# An antibody interface with a Bacillales sporulation protein

The binder, an antibody Fv, covered a largely helical surface of a Bacillales sporulation protein, together with the loop that ends the target chain. All structures and outcomes described here were computed, so every statement about binding is a prediction rather than a measurement.

Target sequence: MDKTLGYLREILSNYNDGHNEGRQIYHKLSEGNFTSEGDFVRHLNQKEINFLNKILPNEINYAKEEQDEKRAHELNEVFELLY

Starting design: VH: EVQLQQPGPVLVKPGPSVKISCKASGFTFTDYLMHWVKQSHGKSLEWIGLVITVNGMAYYNQQFKGKATLTVDTSSSTAYMDLNSLTSEDSAVYYCTRTENNDGEFGVWGTGTTVTVSS VL: QIVLTQSPALMAASPGEKVTITCSVSSSSKYDNVHWYQQKSETSPKPWIYGTSNLASGVPVRFSGSGSGTSYSLTISSMEAEDAATYYCQQRDGKLDTFGGGTKLEIK

Residues are numbered sequentially along each chain, not by an antibody scheme. Initially, both antibody chains surrounded the target's terminal Tyr83, while the heavy chain also reached the helix bearing Asn50. Each variant was made from, and compared with, the best design so far, called the working design.

## The light chain and the target's terminal loop

Carrying light-chain Arg92Lys/Lys95Asp, the binder was predicted to bind worse than the starting design. Both original CDR-L3 residues had packed on target Tyr83 and hydrogen-bonded to the loop's backbone. No reliable pose emerged, but aspartate could not have donated lysine's hydrogen bonds.

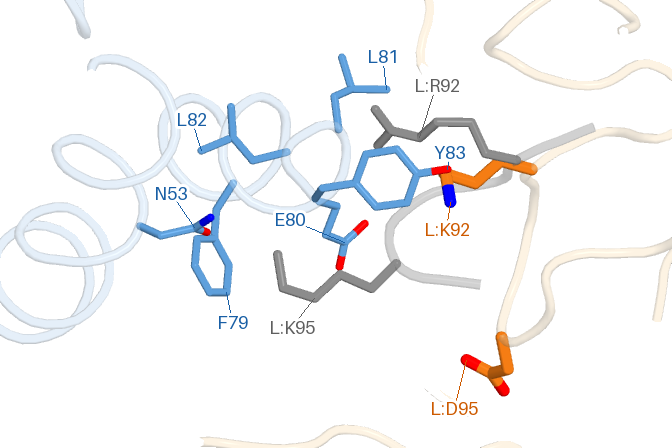
Light-chain Arg92Lys/Lys95Asp laid onto the earlier pose near target Leu81, Leu82 and Tyr83, with old side chains gray, new ones orange and target residues blue. Here and below, any dashes link polar atoms that lie close in one sampled model; a bond that most other predictions lack is treated as absent in the text.

The light-chain Tyr31Trp/Arg92Tyr mutant looked like a step backward in the model, with uncertain placement. Tyr31 in CDR-L1 had only grazed target Arg42 and Leu81; losing the bond from Arg92 to the Leu81 backbone may have mattered more.

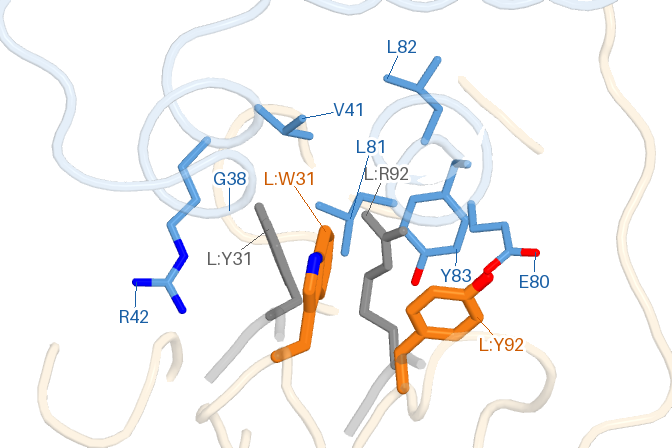
Light-chain Tyr31Trp/Arg92Tyr laid onto the earlier pose near target Arg42, Leu81 and Tyr83.

## The heavy chain between the helix and Tyr83

The heavy-chain Met57Leu/Thr99Ser/Asp103Ser variant was expected to bind more strongly and became the working design. In CDR-H2, Leu57 packed on target Pro57, a nonpolar partner that methionine had not steadily engaged. In CDR-H3, Ser99 gave up threonine's packing on Tyr83, and position 103 traded a glancing contact with Arg42 for one with Tyr83. Heavy-chain Ile52 and Asn101 gained packing on Phe79 and Gln46, respectively, while His35 and Leu50 left Tyr83. No single mutation could be credited.

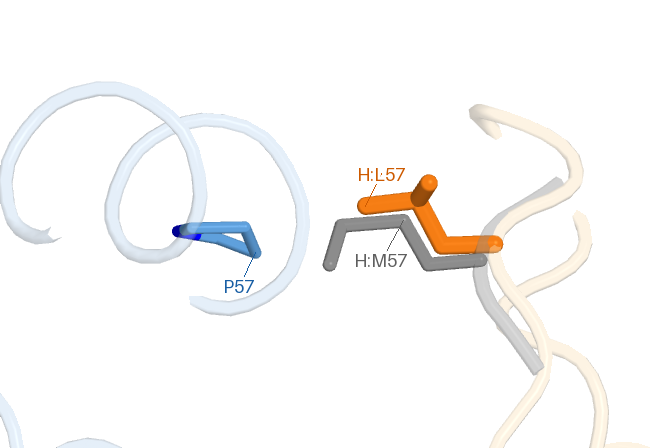
Heavy-chain Met57Leu beside target Pro57, with the old binder laid onto the new pose.

According to the model, heavy-chain Leu33Ile/Ile52Val with light-chain Gly94Glu greatly decreased binding. Leu33 in CDR-H1 had packed on target Tyr83, and Ile52 on Asn53 and Phe79. Without a dependable pose, disturbed packing and repulsion between the new glutamate and target Glu80 both remained possible causes.

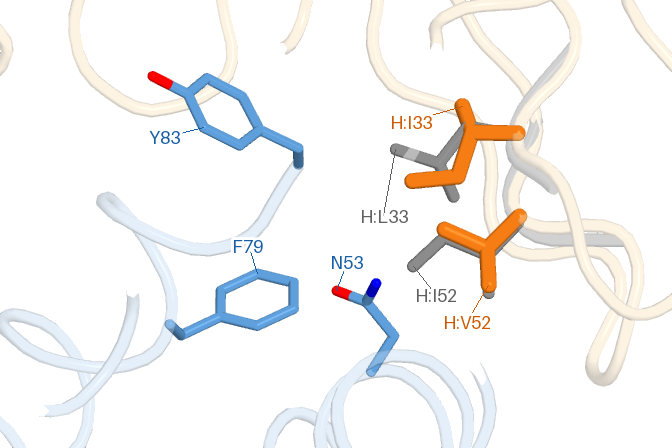
Heavy-chain Leu33Ile/Ile52Val laid onto the earlier pose near target Asn53, Phe79 and Tyr83.

The modelled interface after heavy-chain Ile52Val/Asn55Tyr/Asn101Arg was plausibly less stable, and its geometry was uncertain. Valine shortened a packing side chain, while larger residues replaced Asn55, which had brushed target Asn53, and Asn101, which had rested on Gln46.

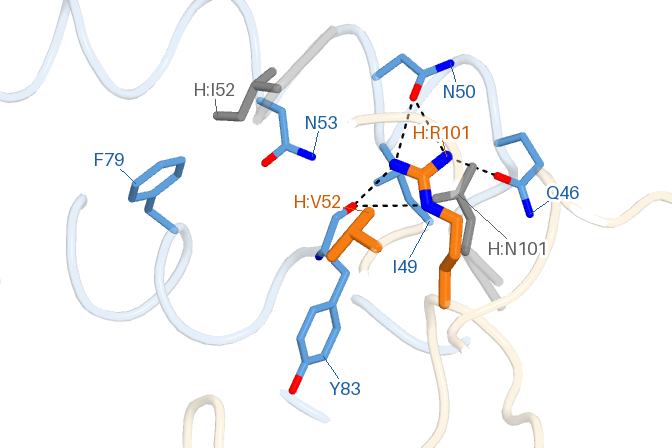
Heavy-chain Ile52Val and Asn101Arg with target Gln46, Asn53 and Phe79.

With heavy-chain Thr53Pro/Ser103Asp, the binder was predicted to bind far worse and could not be placed reliably. Thr53 had made no steady target contact and Ser103 only skimmed Tyr83, so contacts explained little. Proline may have distorted CDR-H2.

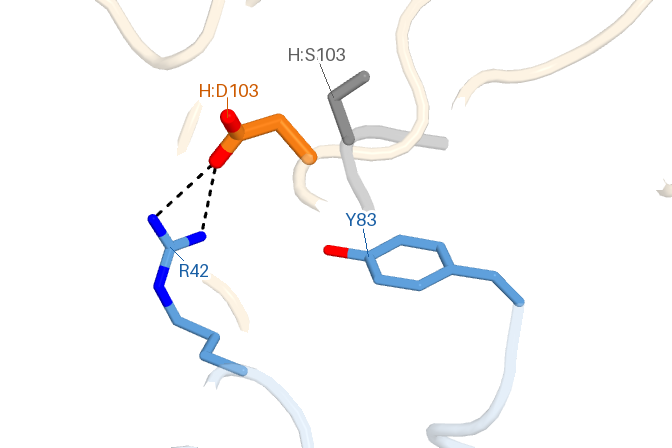
Heavy-chain Ser103Asp with target Arg42 and Tyr83.

Heavy-chain Leu33Asp/Ile52Leu appeared to be a large setback in the calculations. No trustworthy pose was obtained, but a charge replacing leucine against target Tyr83 would be costly to bury, and Leu52 changed the shape presented to Asn53 and Phe79.

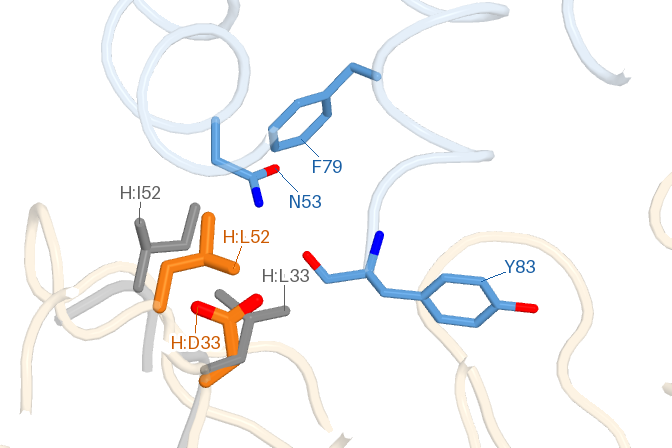
Heavy-chain Leu33Asp/Ile52Leu with target Asn53, Phe79 and Tyr83.

## The aromatic contacts and their flanks

Weaker binding was expected for heavy-chain Leu33Phe/Ile52Leu with light-chain Lys30Arg, whose pose was unresolved. Arginine retained the charge behind the Lys30 salt bridge to target Glu77, so altered packing near Tyr83 and Phe79 seemed the likelier cause.

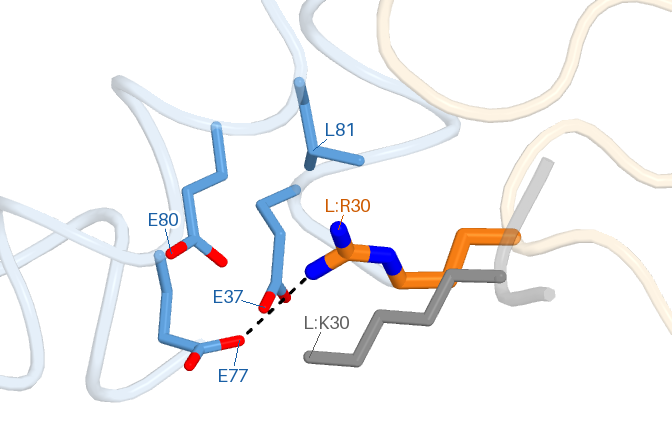
Light-chain Lys30Arg with target Glu37, Glu77 and Leu81.

The model indicated that heavy-chain Leu33Ala with light-chain Tyr31Phe increased binding, and both were carried forward. Ala33 still packed on target Tyr83, now joined by heavy-chain His35, Leu50 and Ile52, suggesting that the smaller residue let the ring settle among them. In the preceding design, Tyr31 had hydrogen-bonded to the Leu81 backbone. Phe31 lacked that bond but packed on Gly38, Val41 and Leu81, a nonpolar patch, and its backbone bonded to Arg42. Some heavy-chain packing on Phe79 and Pro57 was lost.

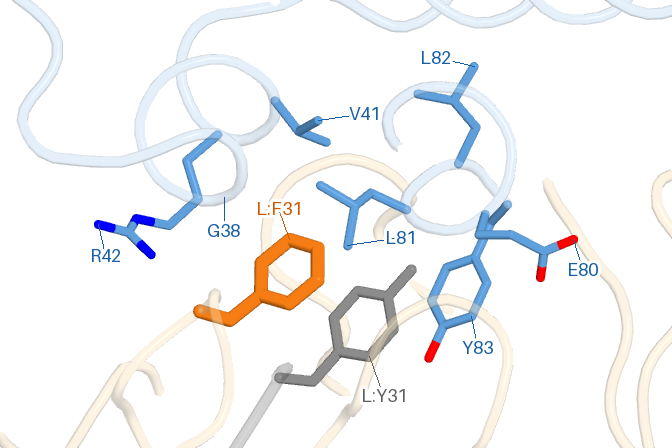
Light-chain Tyr31Phe with target Gly38, Val41, Arg42 and Leu81.

Heavy-chain Asn55Leu/Ser99Glu left an interface that was computed to be far less stable, with no convincing pose. Leucine could not reproduce the Asn55 side chain's hydrogen bond to the target Asn53 backbone. Glutamate added bulk and charge where Ser99 had come to pack on Tyr83.

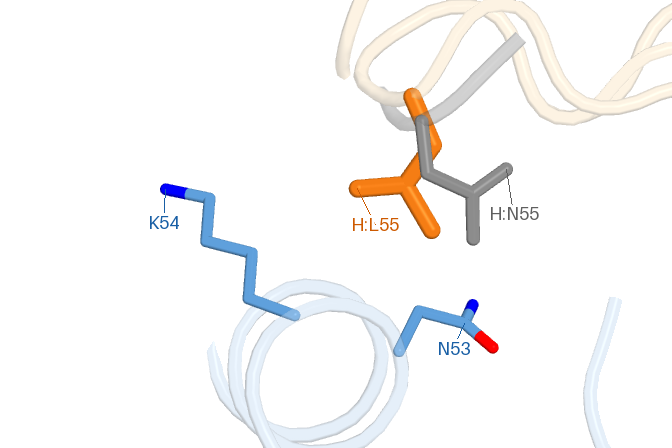
Heavy-chain Asn55Leu laid onto the earlier pose near target Asn53 and Lys54.

Bearing heavy-chain Val54Leu/Leu57Val, the binder was predicted to bind much worse, in an uncertain position. Val54 had packed on target Asn50 and Lys54, whereas Leu57 only brushed Phe79. Moving the branch point outward at position 54 may have spoiled the fit to the helix.

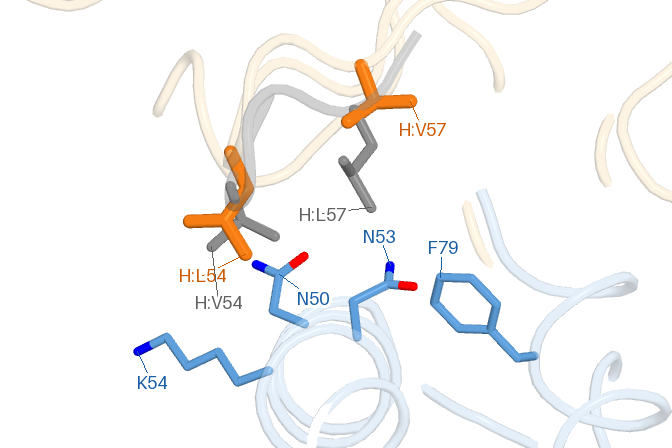
Heavy-chain Val54Leu/Leu57Val with target Asn50, Lys54 and Phe79.

The mutant combining heavy-chain His35Phe with light-chain Lys95Met looked much poorer in the model and lacked a reliable pose. His35 had packed on target Tyr83, and Lys95 had bonded to the backbone of Phe79 and Leu82. Methionine offered similar length without the donating amine.

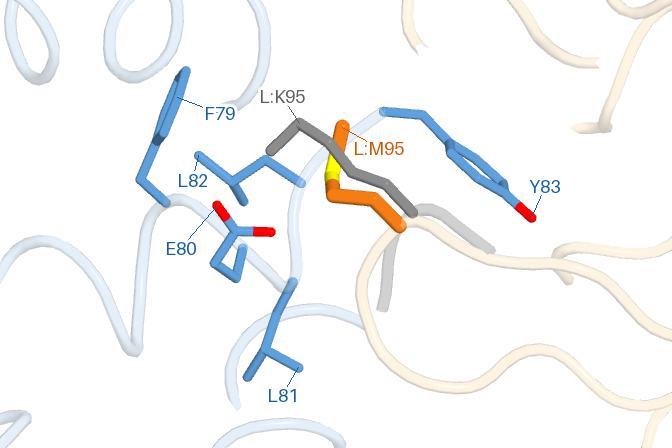
Light-chain Lys95Met laid onto the earlier pose near target Phe79, Glu80 and Leu82.

Heavy-chain Ala33Trp with light-chain Phe31Glu was expected to weaken binding greatly. Although the pose was undetermined, tryptophan probably crowded target Tyr83, and glutamate was a poor chemical match for Val41 and Leu81, where phenylalanine had lain.

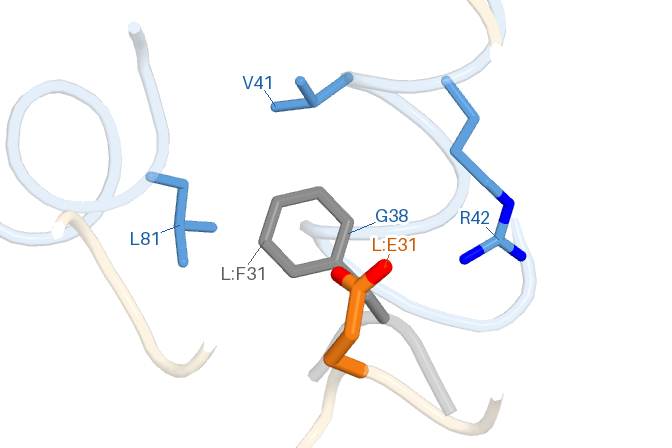
Light-chain Phe31Glu laid onto the earlier pose near target Gly38, Val41 and Leu81.

## The Asn50 helix and the rim around Tyr83

In the structural model, heavy-chain Val54Ile with light-chain Asp97Leu greatly increased binding, giving a new working design. Isoleucine kept valine's branching and extended its packing from target Asn50 and Lys54 to Asn53. Leu97 in CDR-L3 surrendered aspartate's hydrogen bond to Tyr83 and scarcely touched it, but removing a charge there may have eased burial. Heavy-chain Leu57 regained Pro57, Asn102 regained Ile49, and the Asp31 backbone bonded to Gln46, while light-chain Phe31 left Val41. The two mutations' contributions could not be separated.

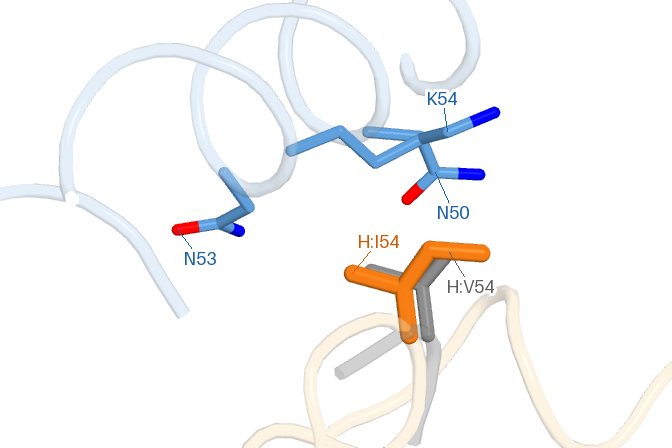
Heavy-chain Val54Ile with target Asn50, Asn53 and Lys54.

After heavy-chain Ile54Val/Leu57Gln/Ser103Asp, the predicted interface was far less stable. Val54 only grazed target Asn50, Gln57 lost Pro57, and heavy-chain Asp31 lost its bonds to Gln46 and Asn50. Asp103 formed a salt bridge with Arg42, which apparently could not offset the loosened hold on the helix.

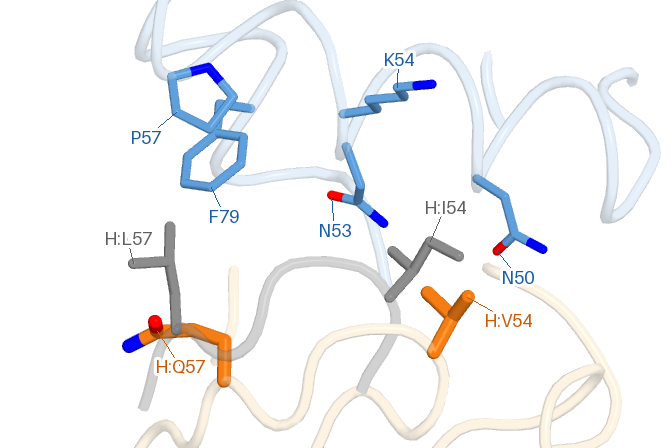
Heavy-chain Ile54Val/Leu57Gln with target Asn50, Asn53, Lys54 and Pro57.

Carrying heavy-chain Ile52Gln with light-chain Gly94Gln, the binder was predicted to bind far worse. Ile52 had packed on target Asn53 and Tyr83; Gln52 hydrogen-bonded to Asn53 and the backbone of Leu82 and Tyr83, and Gln94 packed on Glu80. Heavy-chain Asn102, however, lost Ile49 and its bond to Leu81. The new polar contacts may not have repaid these losses and the cost of burying an amide.

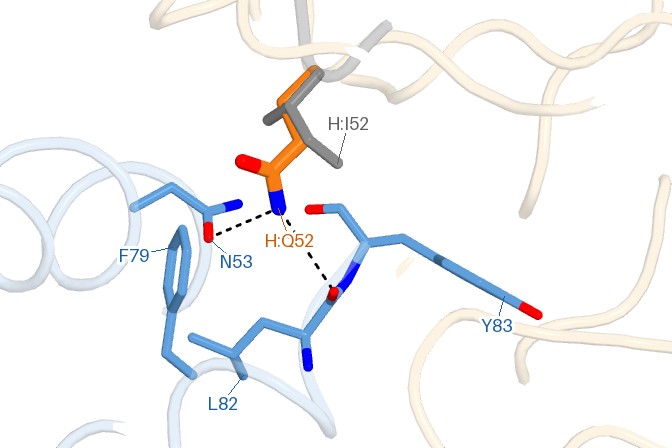
Heavy-chain Ile52Gln with target Asn53, Phe79, Leu82 and Tyr83.

Heavy-chain His35Tyr with light-chain Lys95Tyr looked like a large step backward in the model, with no dependable pose. Bulkier rings probably fitted poorly where His35 had met target Tyr83 and Lys95 had bonded to the backbone of Phe79 and Leu82.

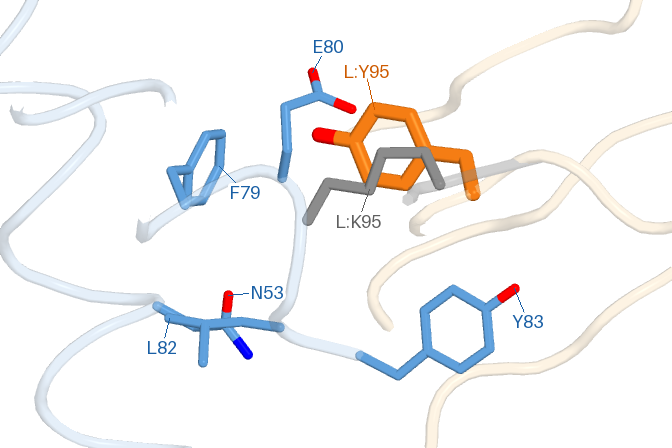
Light-chain Lys95Tyr laid onto the earlier pose near target Phe79, Leu82 and Tyr83.

## The interface as a whole

The best design combined heavy-chain Leu33Ala/Val54Ile/Met57Leu/Thr99Ser/Asp103Ser with light-chain Tyr31Phe/Asp97Leu. Its interface was modelled with confidence, and it was predicted to bind far better than the start.

Final design: VH: EVQLQQPGPVLVKPGPSVKISCKASGFTFTDYAMHWVKQSHGKSLEWIGLVITINGLAYYNQQFKGKATLTVDTSSSTAYMDLNSLTSEDSAVYYCTRSENNSGEFGVWGTGTTVTVSS VL: QIVLTQSPALMAASPGEKVTITCSVSSSSKFDNVHWYQQKSETSPKPWIYGTSNLASGVPVRFSGSGSGTSYSLTISSMEAEDAATYYCQQRDGKLLTFGGGTKLEIK

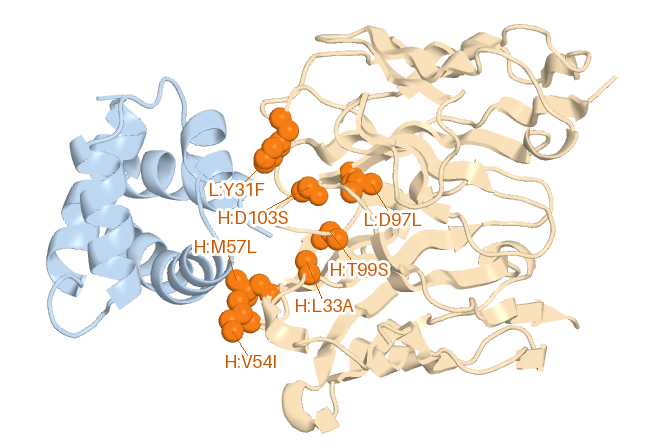
The final complex, with the target pale blue, the binder pale orange and side chains differing from the start as orange spheres.

Because mutations always came in combination, preferences at single positions remained inferences. The predictions favored enclosing target Tyr83 with small heavy-chain residues at 33 and 99, alongside His35, Leu50 and Ile52. The target's terminal backbone suited hydrogen-bond donors, namely light-chain Arg92 and Lys95 and heavy-chain Asn102. Light-chain Lys30 paired with target Glu37 and Glu77, and Phe31 covered Leu81. Along the helix, the models favored heavy-chain Ile54 against Asn50, Asn53 and Lys54, Leu57 against Pro57, and polar partners at Asp31 and Asn55.

The predictions argued against bulky or acidic side chains around target Tyr83, replacing heavy-chain Ile52 or light-chain Arg92 and Lys95, and trading close nonpolar packing for additional polar contacts.